User: What chemical problem does this site on the Deinococcus HigB family toxin pose for a nanobody?

Model: Aromatic and aliphatic side chains lie among charges of both signs, so a binder must cover greasy surface while accommodating polar neighbors. All structures and outcomes here are computed, with each effect inferred by comparing predicted interfaces rather than measured.

User: These are the sequences, numbered sequentially rather than by an antibody scheme.

Target: MMTICHHVCMPMNVIAWKKLKTFADRYPDALEPLDHWYKLARKANYTSFADVKEDFGSADWVGGYIVFNIGGNKYRLIVFPNFEGKRLLVEAIFTHKEYDAWKP

Starting nanobody: QVQLQESGGGLVQAGGSLRLSCAASGNIFSDNLNGWYRQAPGKEREFVAGILPRGSTKYADSVKGRFTISRDNAKNTVYLQMNSLKPEDTAVYYCAVILGLSINPNEPDAYWGQGTQVTVSS

What about Y59→I, S102→R and N106→E together? Binder Y59 in CDR2 grazes target A101. In CDR3, S102 rests on target F23, and N106 makes a backbone hydrogen bond to target R26.

Model: This design ranks far lower, so the start remains the parent. No reliable pose emerges, leaving no contacts to explain why.

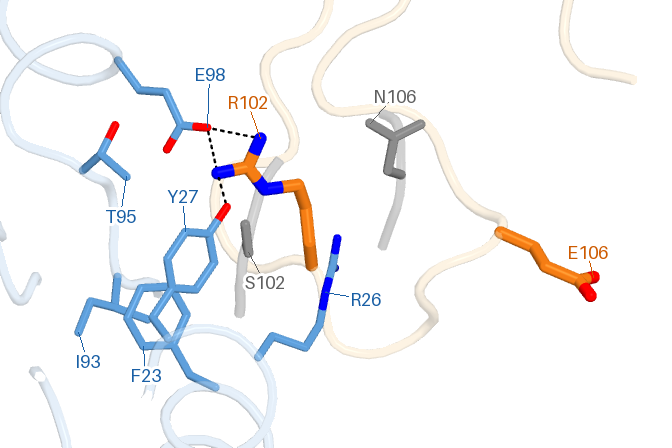
S102→R and N106→E near target F23, R26 and E98, with old side chains gray, new ones orange and target residues blue. In every panel, a dashed line is a polar contact in that particular model; the text goes by what most predictions agree on, which may be fewer bonds.

User: And Y59→I with I103→F? Binder I103, in CDR3, lies against target F94 and E98.

Model: A predicted gain makes this the parent. Binder I59 forms a backbone hydrogen bond with target A101, F103 meets target F94, and K58 gains a salt bridge to target E98. Aromatic packing may help, though neither edit is isolated.

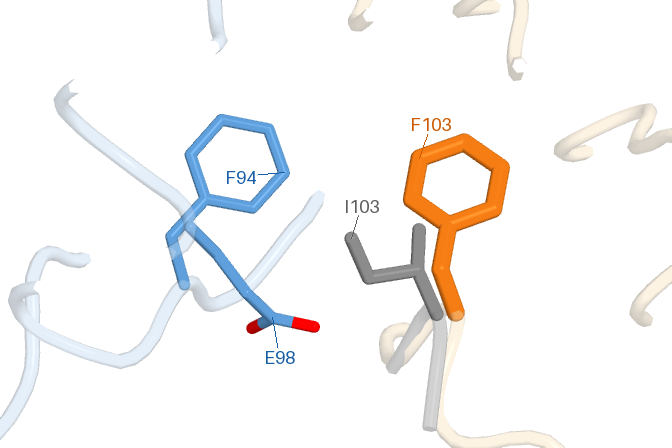
I103→F beside target F94 and E98.

User: What about N104→D? This CDR3 asparagine brushes target Y27 and E98.

Model: It is predicted to be severely damaging, and is dropped. The aspartate hydrogen-bonds to target Y27, but its charge may be unwelcome near target E98.

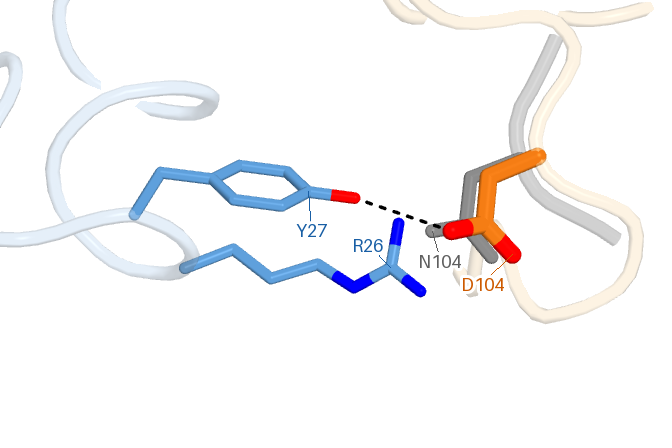
N104→D near target R26 and Y27.

User: And K58→I in CDR2? Besides its salt bridge, the lysine lies along target F94, E98, A101 and W102.

Model: Predicted affinity is higher, and the edit is kept. Isoleucine covers target E98, A101 and W102. The salt bridge is gone, suggesting that nonpolar coverage matters more here.

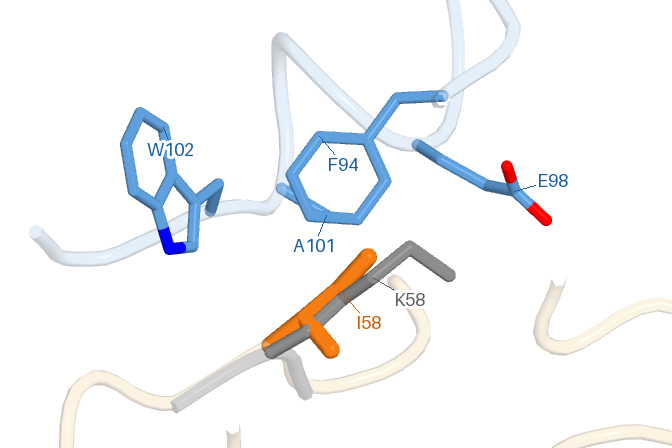
K58→I among target F94, E98, A101 and W102.

User: What about L52→F, L101→P and N104→G? Binder L52 in CDR2 touches target F94 and W102. L101 in CDR3 nestles among target K19, L20 and V90 through I93, while N104 hydrogen-bonds to target Y27.

Model: The predicted loss is large, so the parent stays. Binder F52 adds contacts, but P101 loses target L20 and V90 through A92, and G104 loses the hydrogen bond. Losing leucine's reach is one plausible cause.

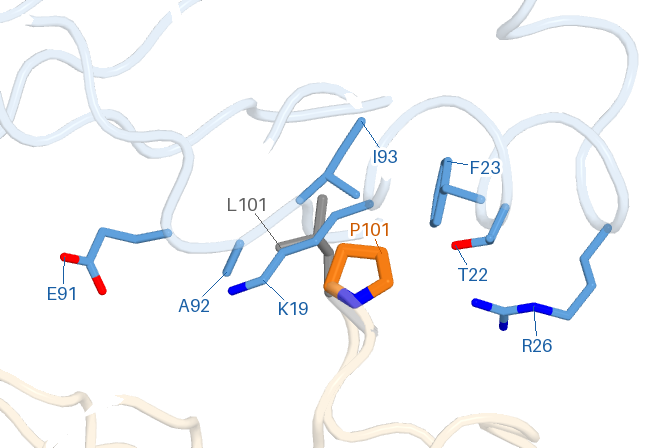
L101→P near target K19, F23 and I93.

User: And N106→E alone? In this parent, the asparagine has no consistent partner.

Model: It ranks about level and is not adopted. Glutamate only skims target R26, probably too loosely to matter.

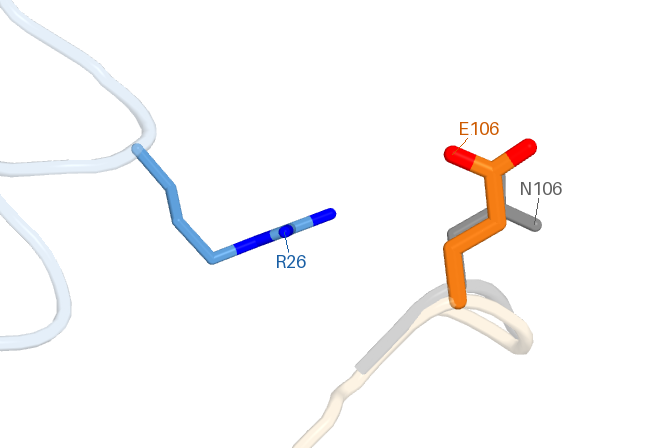
N106→E near target R26.

User: What does F103→Q do to the ring's contact with target F94?

Model: The design ranks far lower and is discarded. It has no dependable pose, but this single edit suggests that the position needs a hydrophobic side chain.

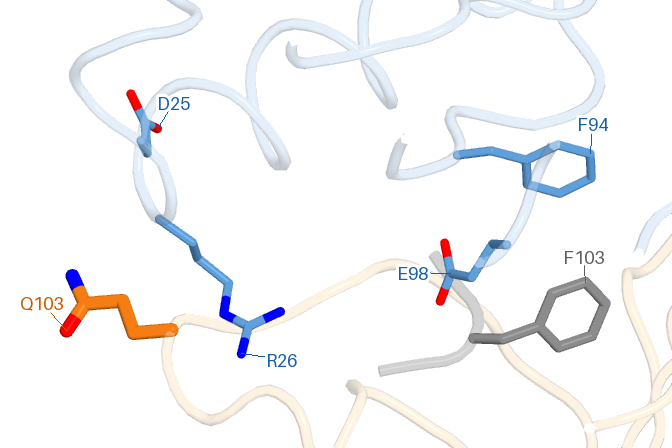
F103→Q, superimposed on the parent, near target F94 and E98.

User: Consider L52→N, S102→Y and E107→W. Binder L52 contacts target F94 and W102, S102 contacts target F23, and E107 in CDR3 forms a salt bridge with target R26.

Model: A large predicted loss leaves the parent in place. The nanobody docks differently, with N52 on target W17 and Y102 by target L31, E32 and D35. Lost packing, added bulk or the missing salt bridge could each contribute.

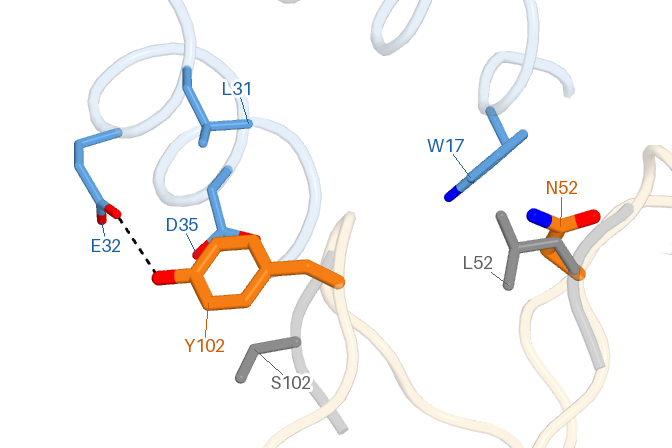
L52→N and S102→Y, with binders superimposed, near target W17, L31, E32 and D35.

User: And I59→Y with S102→T? Binder I59 now just grazes target A101, and S102 still sits on target F23.

Model: The pair is predicted to be tolerated, without displacing the parent. Binder Y59 also grazes target A101, and T102 lightly touches target F23, Y27 and I93. This hints that F103 drove the earlier gain.

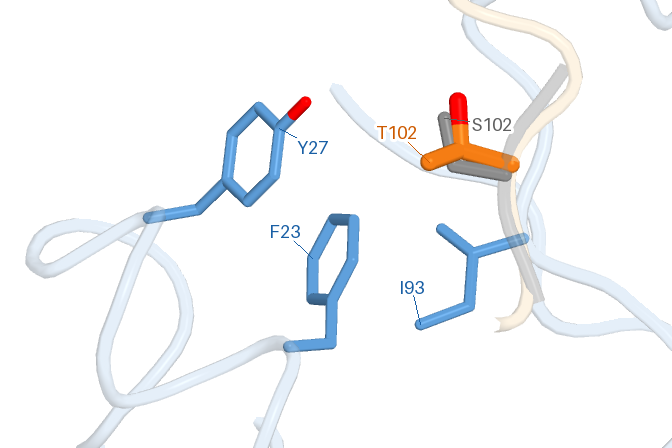
S102→T near target F23, Y27 and I93.

User: What about I58→L, S102→R and N106→E? Binder I58 covers target E98, A101 and W102, S102 meets target F23, and N106 lacks a steady partner.

Model: This is predicted to be advantageous, and becomes the parent. Binder L58 also reaches target F94, while E106 skims target R26. Binder R102 lies against target F23 and Y27 and forms a salt bridge with target E98, a plausible fit for its long stem and charged tip. I59, R102 and E106 together ranked far lower on the starting sequence, so their effect apparently depends on positions 58 or 103.

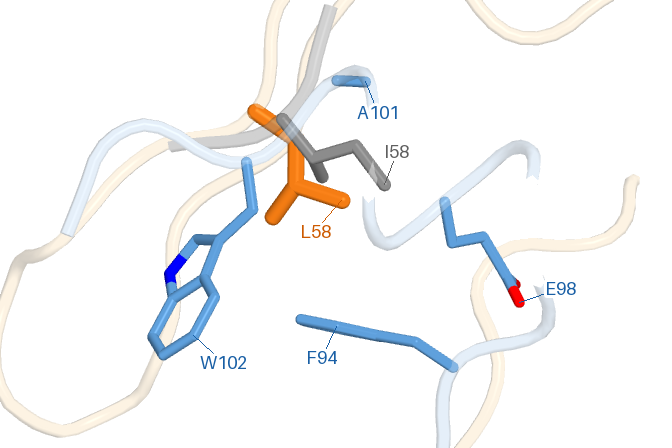
I58→L among target F94, E98, A101 and W102.

User: And N32→D? This CDR1 asparagine hydrogen-bonds to target K19.

Model: Predicted affinity is essentially unchanged, so N32 stays. Aspartate makes a salt bridge to that lysine, perhaps only repaying the cost of shedding water.

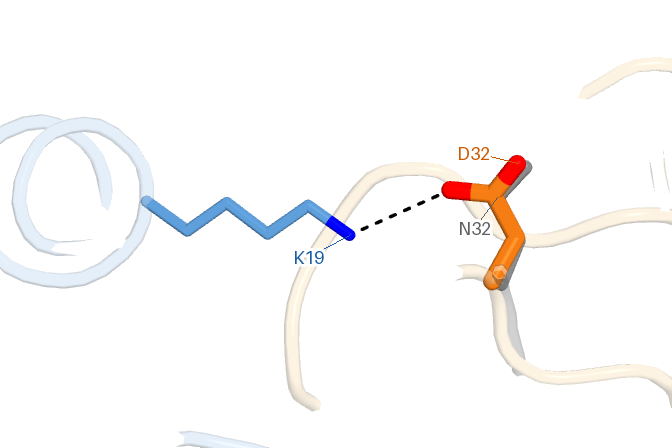
N32→D beside target K19.

User: What about L33→W with E106→R? Binder L33 in CDR1 rests on target A92, and E106 brushes target R26.

Model: They rank much lower and are set aside. Tryptophan still touches target A92, but binder L52 loses target Y65 and W102, and R106 finds no partner. Crowding or repulsion from target R26 may be responsible.

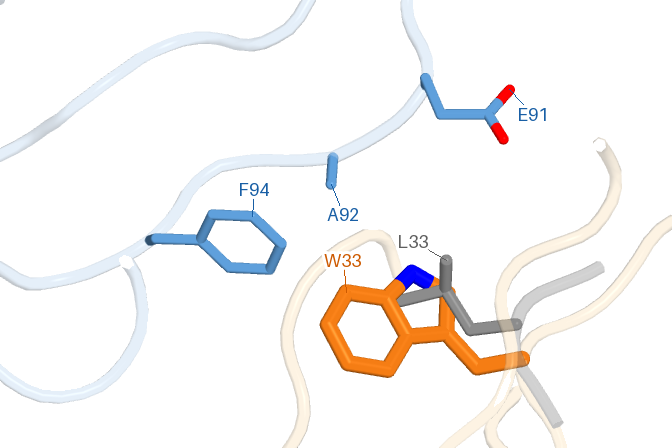
L33→W near target E91, A92 and F94.

User: And I59→F? The isoleucine touches target K103 and shares a backbone hydrogen bond with target A101.

Model: The prediction is neutral, and the parent stands. Phenylalanine keeps the K103 contact without the hydrogen bond, suggesting a permissive position.

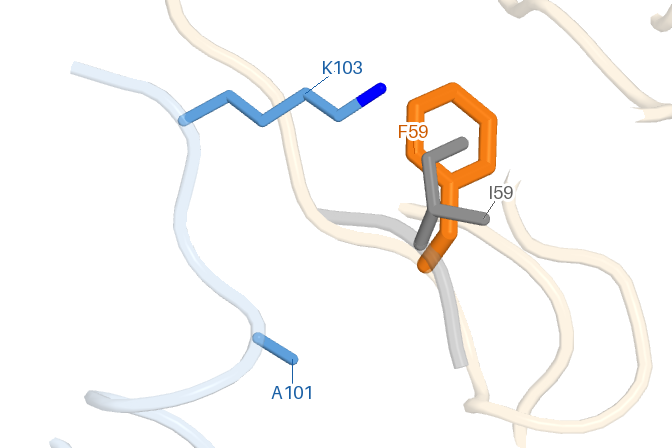
I59→F near target A101 and K103.

User: What about R54→G with E107→D? Binder R54 in CDR2 lies on target F80 and E91, while E107 pairs with target R26.

Model: They are predicted to be heavily damaging, and are dropped. In an altered pose, G54 has no stable contact and D107 sits by target D35 and K39. Either original side chain may help hold the orientation.

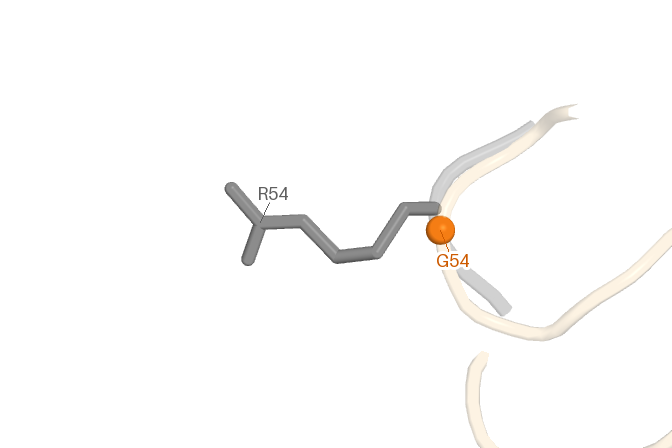
R54→G with binders superimposed and no target residue close enough to draw.

User: And I59→Y with R102→S? Binder I59 engages target A101 and K103, and R102 engages target F23, Y27 and E98.

Model: Predicted affinity is lower, so the parent is retained. Tyrosine only brushes target A101, and serine keeps just target F23. Since position 59 tolerated aromatics before, losing arginine is the likelier cause.

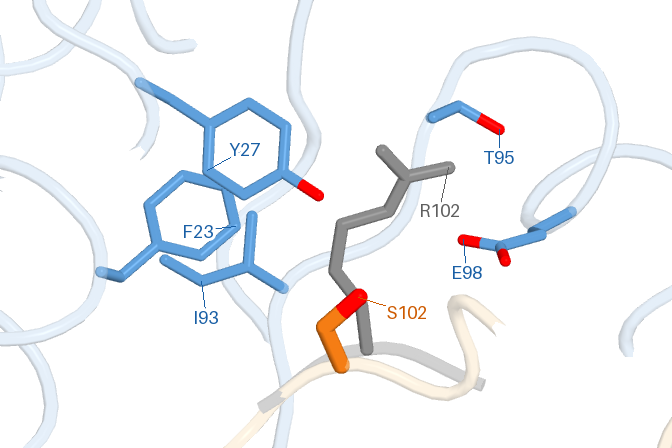
R102→S near target F23, Y27 and E98.

User: What about L52→Y with R54→G? Binder L52 contacts target Y65, F94 and W102, and R54 contacts target F80 and E91.

Model: This brings a large predicted loss and is not kept. The pose changes, putting both residues near target W17. Both designs containing G54 dock differently, which implicates losing arginine, though tyrosine may contribute.

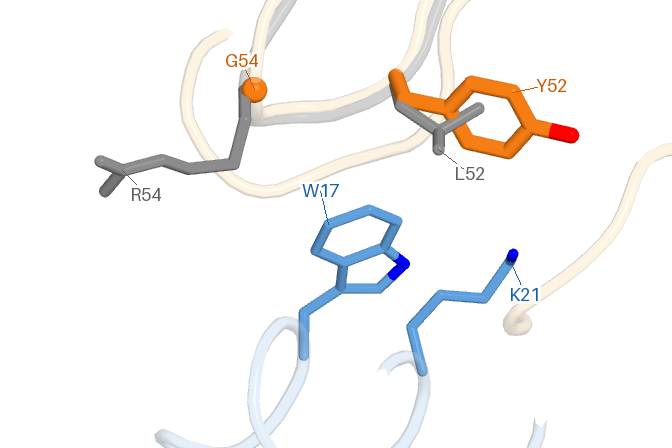
L52→Y and R54→G, with binders superimposed, near target W17 and K21.

User: Which design ranks highest overall?

Model: The one carrying K58→L, Y59→I, S102→R, I103→F and N106→E ranks far above the start, with a confidently predicted interface.

Final nanobody: QVQLQESGGGLVQAGGSLRLSCAASGNIFSDNLNGWYRQAPGKEREFVAGILPRGSTLIADSVKGRFTISRDNAKNTVYLQMNSLKPEDTAVYYCAVILGLRFNPEEPDAYWGQGTQVTVSS

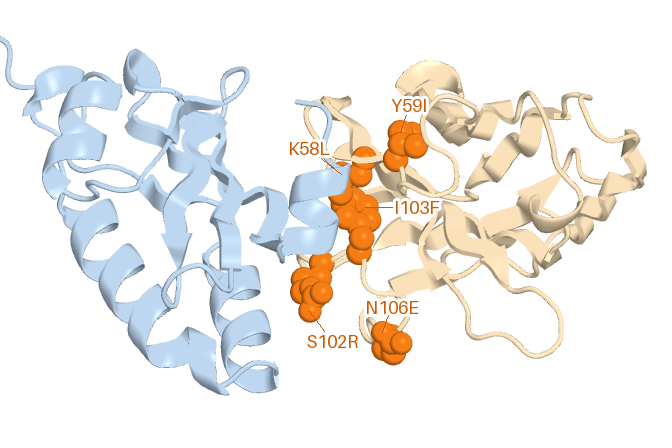
The final complex, with target pale blue, binder pale orange and changed side chains as orange spheres.

User: What does this target want from a binder?

Model: The predictions favor hydrophobic coverage around target F94 and W102, supplied by binder L52, L58 and F103. Binder L101 fits beside target L20 and V90, and its backbone pairs with target I93, as binder T57 does with target K103.

Around these, they favor binder R54 over target F80 and E91, E107 opposite target R26 and, with L58 and F103 present, R102 reaching target E98. Binder positions 32, 59 and 106 allow some variation, and an added salt bridge does not guarantee a predicted gain.

The clearest things to avoid are glutamine at binder 103 and aspartate at 104. Replacing L52, glycine at 54, proline at 101 and tryptophan at 33 also look unfavorable, though these appear only alongside other edits.